The starting design was a 94-residue minibinder of helices and strands, and it did not sit in any reliably predicted position on its target, a GreA/GreB family elongation factor from Bacillota.

Target sequence: MTESVLLGELKEALITHLVEVEEQCDVFIEEFFPHPSPEREQAKKKVEEYINTLEGLVQEAHQIKEKGTFPLVIIGSRVELKDLKTNELLVVQLILPLGELPGENGISPLSPLGQALFLKKIGDEIEVEAPGGTFQYRIMGIYYPADR

Starting binder sequence: GPWVFAALFRSEEELALVLREARRRGVLANVLRALEEFFERELREAPPEERARVLAYRELVREFRREHPDAEVADVDVRVAAIGGEFYVLVQER

A model of the two together, with the target as the first chain:
Amino acid sequence: MTESVLLGELKEALITHLVEVEEQCDVFIEEFFPHPSPEREQAKKKVEEYINTLEGLVQEAHQIKEKGTFPLVIIGSRVELKDLKTNELLVVQLILPLGELPGENGISPLSPLGQALFLKKIGDEIEVEAPGGTFQYRIMGIYYPADR
Amino acid sequence: GPWVFAALFRSEEELALVLREARRRGVLANVLRALEEFFERELREAPPEERARVLAYRELVREFRREHPDAEVADVDVRVAAIGGEFYVLVQER
Repeated sequence: MTESVLLGELKEALITHLVEVEEQCDVFIEEFFPHPSPEREQAKKKVEEYINTLEGLVQEAHQIKEKGTFPLVIIGSRVELKDLKTNELLVVQLILPLGELPGENGISPLSPLGQALFLKKIGDEIEVEAPGGTFQYRIMGIYYPADR
Repeated sequence: GPWVFAALFRSEEELALVLREARRRGVLANVLRALEEFFERELREAPPEERARVLAYRELVREFRREHPDAEVADVDVRVAAIGGEFYVLVQER
């Protein structure tokens, strides 16, 4: 009986993340965009769009679990990349910069690579300009929670 | 980290199940407070077609509080969210 109301692991993780995003968004906006500006309005729109995306993922969690692959790069996901120039494989994890130290392969969603990966899908190709040059990757796999 | 529990409800029957689980886990007082605060906010913003449902949920919460006046407060954080017509209760150790 009570098991009918308890959440599955994926849905629980997504809702936890969604609630954290909702709780922190006003603080984030006031800290980094304290005055009226076009940049403030764009940031609010991006946060709202991300919240809507997470709500959709929550509603699709059963179907996502059955498919065995996660459909989008979100904060907290582990992403497998193929370097299109070298054919080398790279594994990274998007790590929210607040309160956590990145692991060995952790990248910020604010970094050039993190920004390029955010909300991309398996099979997407991205181009990243970084201090070491221009890099081209294909997304080969997405996993959430990252330890899967 | 692991949650004390995480649950959803879509009806008064399911809310009652969530509250009984919260009691079993020793976090009923925390959950009742969080739900009452959440429903008070919902009522301030609810469109007319949603008000009766939110009021019924609030009344069930108040009934549980009256039936369990000795419920102890645990050292937990409780979060409540509404997504797609479903309500979620997340309880985590502080």

All structures and changes in binding described here were computed from modelled interfaces, and none was measured. Each candidate was made from, and compared with, the best design up to that point, called the parent sequence.

The first candidate changed binder arginine 62 to glutamate, in the third helix, and scored about level with the parent sequence. Reversing this charge left the binder's placement as uncertain as before, and Arg62 stayed.

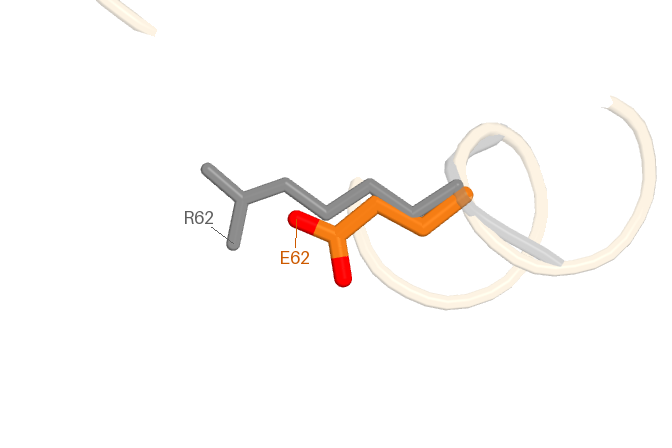
Arginine 62 to glutamate, with the old binder laid onto the new pose and no target residue near enough to draw; close-ups show the old side chain in gray, the new in orange and target residues in blue. Dashes in these pictures mark polar contacts in a single prediction; the text follows the consensus of the predictions, so the two can differ.

Binder leucine 8 to lysine, in the first strand, was paired with alanine 82 to leucine, in the second. Predicted affinity was essentially unchanged. Neither version docked convincingly, so there were no dependable contacts by which to judge the added charge or bulk, and the pair was set aside.

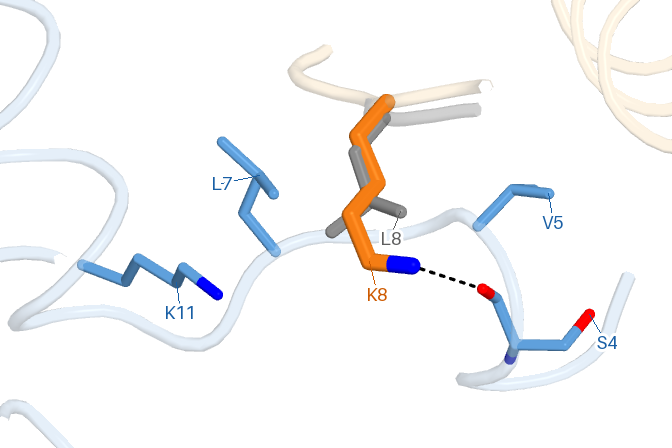
Leucine 8 to lysine, beside target Ser4, Val5, Leu7 and Lys11.

With tyrosine 88 to glycine, in the binder's third strand, predicted affinity fell. The complex remained uncertain, but glycine removes a broad packing surface and tends to destabilize strands, either of which may have contributed. Tyr88 was retained.

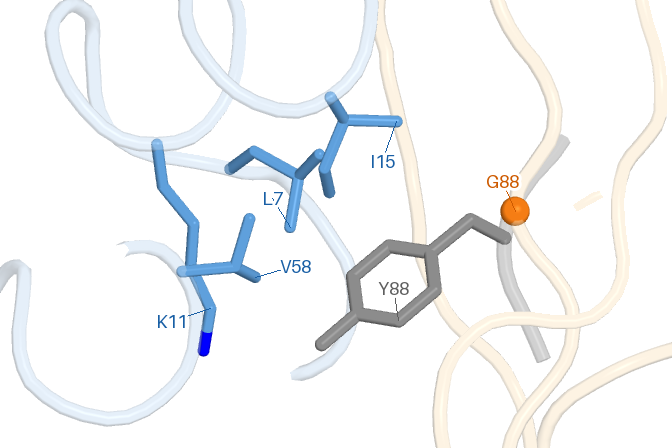
Tyrosine 88 to glycine, with target Leu7, Lys11, Ile15 and Val58.

Changing arginine 79 to alanine, in the binder's second strand, gave a candidate that scored below the parent sequence. This suggested some value in the long, positive side chain, although no partner could be assigned to it without a trustworthy placement.

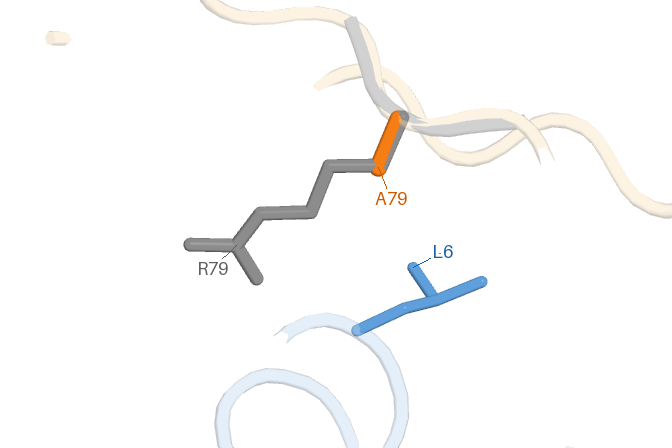
Arginine 79 to alanine, with target Leu6 and the old binder laid onto the new pose.

The next candidate combined binder arginine 24 to lysine, in the first helix, with leucine 90 to phenylalanine, in the third strand. It was predicted to bind more weakly. One substitution preserved a charge and the other enlarged a hydrophobic side chain, but the docking stayed unresolved and neither could be blamed alone.

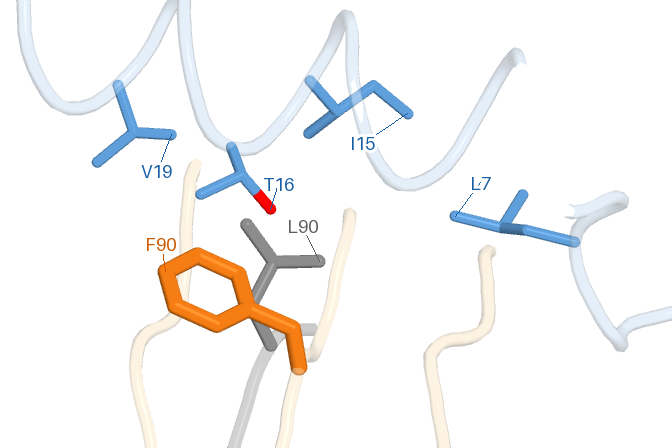
Leucine 90 to phenylalanine, near target Leu7, Ile15, Thr16 and Val19.

Alanine 7 to leucine, in the binder's first strand, raised predicted affinity. The binder now took up a well-defined position, with its Leu7 resting against target Val5. The larger hydrophobic side chain plausibly offered a foothold near the target's N-terminus, and this candidate became the parent sequence.

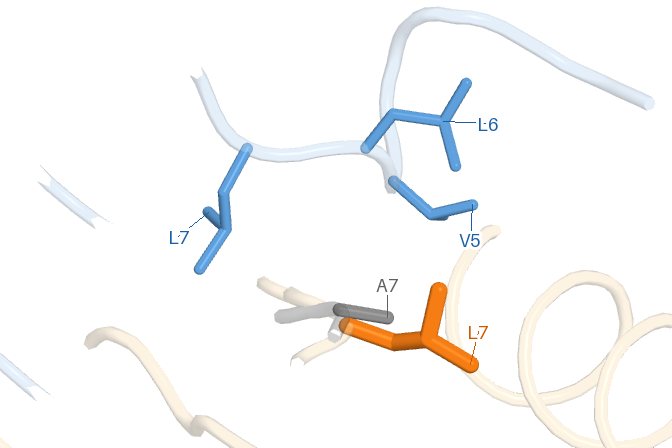
Alanine 7 to leucine, alongside target Val5, Leu6 and Leu7.

Binder valine 4 to isoleucine, in the first strand, together with leucine 55 to glutamate, in the third helix, scored far below the parent sequence. Val4 had only grazed target Glu12 and Thr16, and Leu55 had made no consistent contact, yet the defined placement was lost. Those contacts explained little; a charge replacing leucine might have disturbed the binder's own fold, but the substitutions were not tested separately.

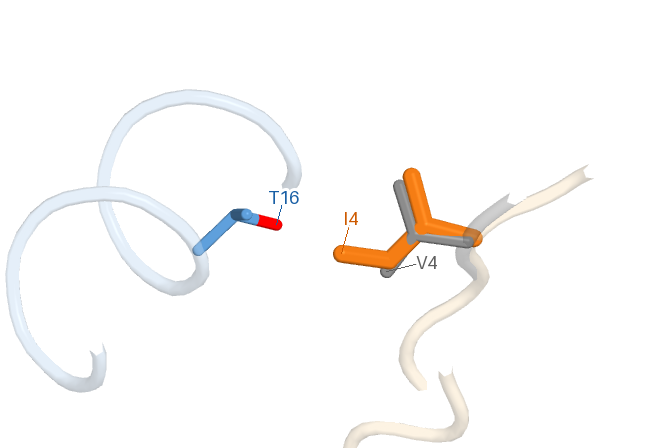
Valine 4 to isoleucine, with target Thr16 and the candidate laid onto the earlier pose.

When leucine 17 was changed to lysine in the binder's first helix, predicted affinity fell. Leu17 had packed against target Thr2 and Val5, whereas the lysine version could not be placed reliably. A charged side chain was probably a poor match for the nonpolar surface of target Val5, and the leucine stayed.

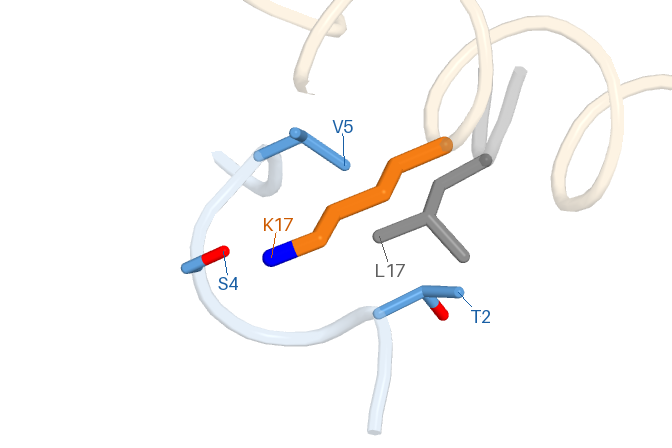
Leucine 17 to lysine, with target Thr2, Ser4 and Val5.

Tryptophan 3 to valine, in a loop near the binder's N-terminus, was predicted to bind far more tightly. Trp3 had held no stable contact, and Val3 merely brushed target Thr16, but the whole binder shifted. Binder Ala6 moved from target Leu7 onto Glu12 and Ile15, and binder Ile83 met target Glu22. Meanwhile, binder Leu8 lost its backbone hydrogen bond to target Val5 and its packing against target Leu7. Removing the bulky ring may have allowed a better overall fit, and Val3 was carried forward.

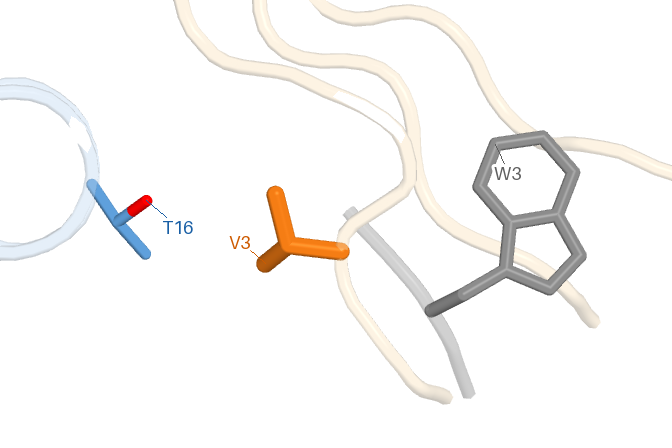
Tryptophan 3 to valine, next to target Thr16.

Binder phenylalanine 5 to tyrosine, in the first strand, came with glutamate 14 to lysine, in the first helix. Predicted affinity fell sharply. Phe5 had lightly touched target Glu12 and Glu14 had lacked a steady partner, yet the candidate no longer settled into a clear position. These sparse contacts did not reveal whether the new hydroxyl, the reversed charge or both were responsible.

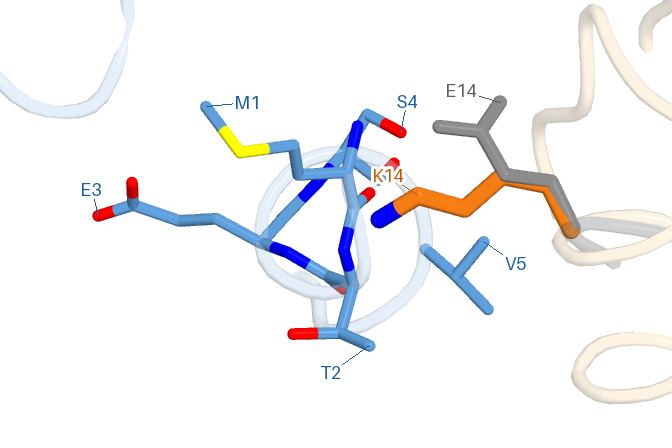
Glutamate 14 to lysine, with target Met1 through Val5 and the candidate laid onto the earlier pose.

Alanine 81 to arginine, in the binder's second strand, scored above the parent sequence. Where alanine had made no lasting contact, arginine lay against target Glu22 and formed a salt bridge with it, its length and positive charge apparently suiting this acidic stretch of helix. The binder shifted again: its Leu8 recovered the backbone hydrogen bond to target Val5, its Leu7 packed against that same valine, and its Ala6 returned to target Leu7. In exchange, binder Ala6 lost a hydrogen bond to target Glu12 and contact with Ile15, and binder Ile83 left target Leu18. Arg81 joined the parent sequence.

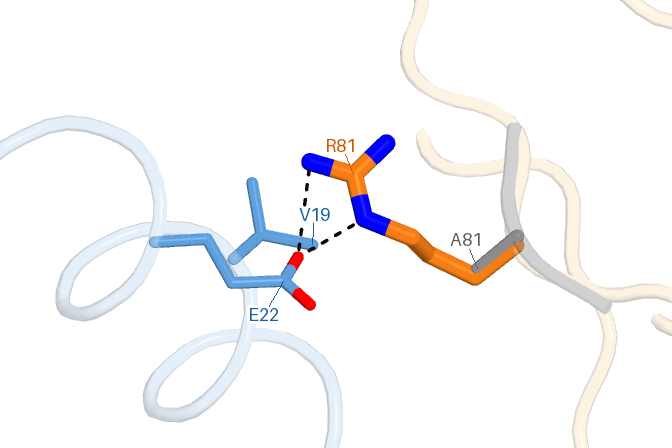
Alanine 81 to arginine, with target Val19 and Glu22 and the old binder laid onto the new pose.

Changing glycine 85 to aspartate, in a binder loop, left predicted affinity about where it was. Neither residue engaged the target consistently. Binder Arg81 picked up contact with target Glu55, without evident benefit, and Gly85 was kept.

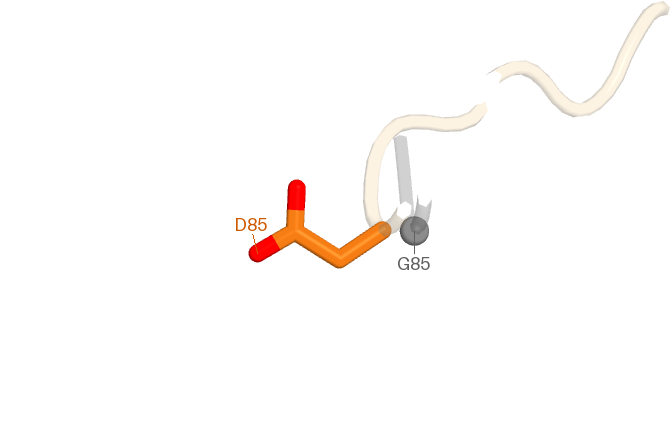
Glycine 85 to aspartate, with no target residue close enough to draw.

Leucine 7 to valine, in the binder's first strand, scored on a par with the parent sequence. Both side chains packed against target Val5 and Leu6. Binder Ala6 gained a backbone hydrogen bond to target Leu7, and new packing appeared elsewhere, while binder Arg10 and Glu14 lost hydrogen bonds to target Ser4. The gains and losses may have cancelled, and the substitution was not adopted.

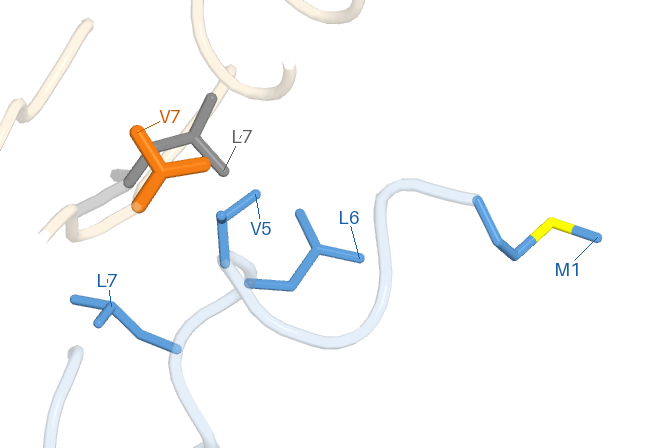
Leucine 7 to valine, among target Met1, Val5, Leu6 and Leu7.

In the same strand, leucine 7 to alanine was combined with leucine 8 to valine, and predicted affinity rose. Binder Ala7 only skimmed target Val5, Leu6 and Leu7. Binder Val8 kept the backbone hydrogen bond to target Val5 and the packing against target Leu7, though it no longer packed against Val5. Binder Ala6 gained a backbone hydrogen bond to target Leu7 and binder Val3 met target Glu12, while hydrogen bonds to target Ser4 and a contact with target Met1 disappeared.

Smaller side chains may have let the backbones pair more fully, though neither substitution could be credited alone. Both entered the parent sequence. Since leucine had earlier outscored alanine at position 7, the value of a side chain there seemed to depend on the rest of the binder.

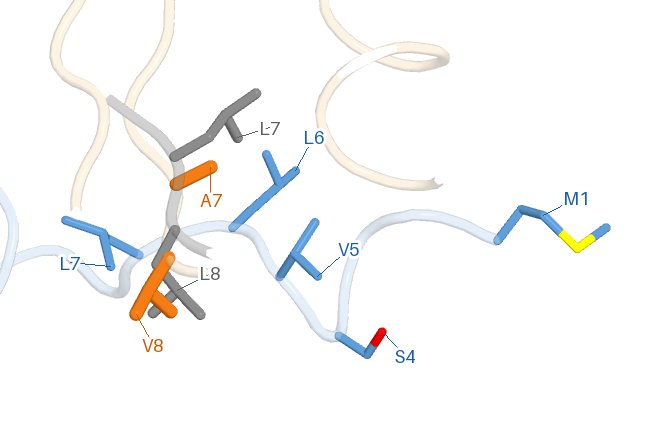
Leucine 7 to alanine and leucine 8 to valine, with target Met1, Ser4, Val5, Leu6 and Leu7.

Arginine 25 to proline, in the binder's first helix, was predicted to bind much more weakly. Arg25 had made only glancing contact with target Leu6, and proline made none that persisted. The binder moved, losing the backbone hydrogen bonds from its Ala6 and Val8 to target Leu7 and Val5, and Val8 paired with target Ser4 instead. Proline lacks the amide hydrogen a helix relies on, so a local distortion may have spread to the strand pairing.

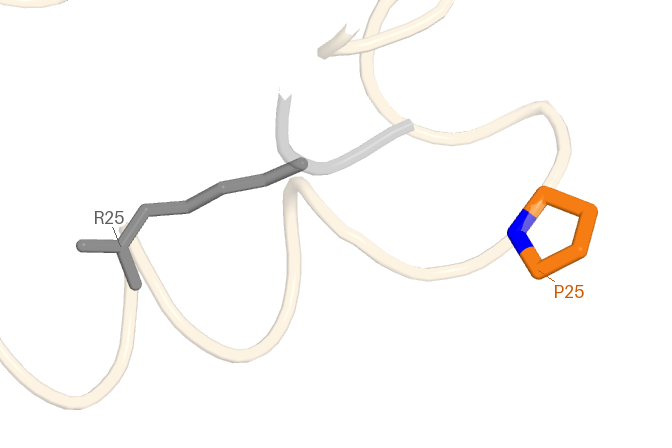
Arginine 25 to proline, with the old binder laid onto the new pose and no target residue near enough to draw.

Alanine 6 to glutamine, in the binder's first strand, scored far below the parent sequence. Glutamine retained packing against target Leu7 and Glu12, reached Ile15, and hydrogen bonded to Thr16 and the backbone of Glu12. Binder Glu86 also gained a salt bridge to target Lys11. However, position 6 lost its backbone hydrogen bond to target Leu7, binder Val3 left target Glu12, and binder Leu90 left target Thr16. The longer side chain probably wedged apart a close fit, at a cost its new contacts could not repay.

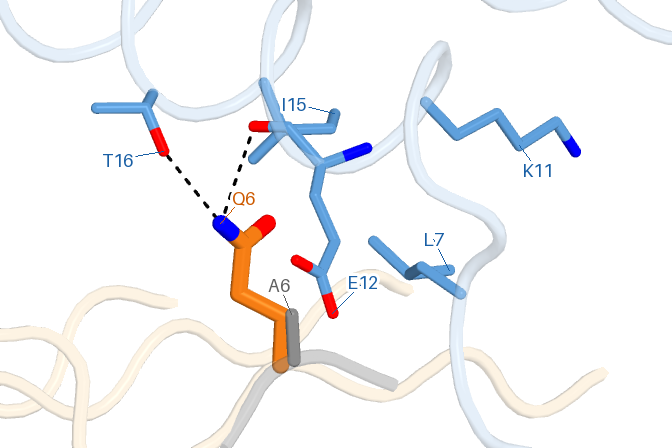
Alanine 6 to glutamine, with target Leu7, Lys11, Glu12, Ile15 and Thr16.

The best design overall carried tryptophan 3 to valine, leucine 8 to valine and alanine 81 to arginine, with position 7 back at its original alanine. It scored far above the starting design, and its interface was predicted with confidence.

Final binder sequence: GPVVFAAVFRSEEELALVLREARRRGVLANVLRALEEFFERELREAPPEERARVLAYRELVREFRREHPDAEVADVDVRVRAIGGEFYVLVQER

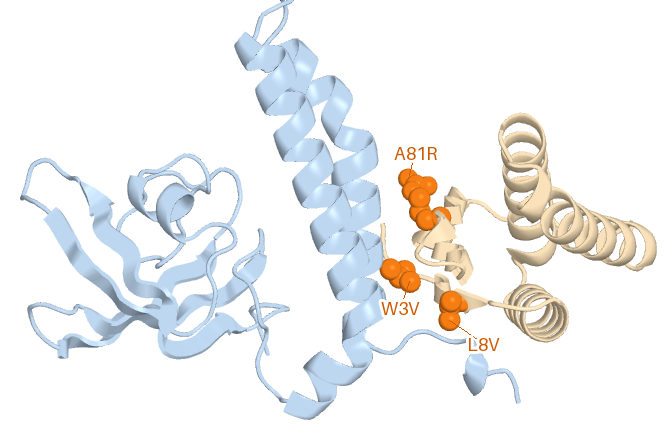
The whole final complex, with the target in pale blue, the binder in pale orange and the side chains that differ from the start as orange spheres.

Against this target, the predictions favored a binder strand that paired its backbone with target Val5 and Leu7 through binder positions 8 and 6. Compact side chains suited this region: alanine at 6, valine at 8 alongside alanine at 7, and valine in the loop at 3. The binder's first helix covered the same end of the target, with hydrophobic Leu17 and Val18 joining Glu14 against target Val5, and Glu21 hydrogen bonding to target Thr2.

Along the target's helices, the predictions favored long, positive side chains at binder positions 79 and 81, where arginines formed salt bridges with the acidic patch of target Glu22 and Glu23. Hydrophobic and aromatic residues completed the surface: binder Ile83 against target Glu55, Val58 and Gln59; binder Leu90 against target Thr16 and Val19; and binder Tyr88 against target Leu7, Ile15 and Val58, with a hydrogen bond to Lys11.

The modelled outcomes argued against bulk at binder positions 3 and 6, lysine at 17, proline in the helix at 25, and stripping the side chains from 79 or 88. They also suggested that extra side-chain contacts were a poor trade when they disrupted the backbone pairing.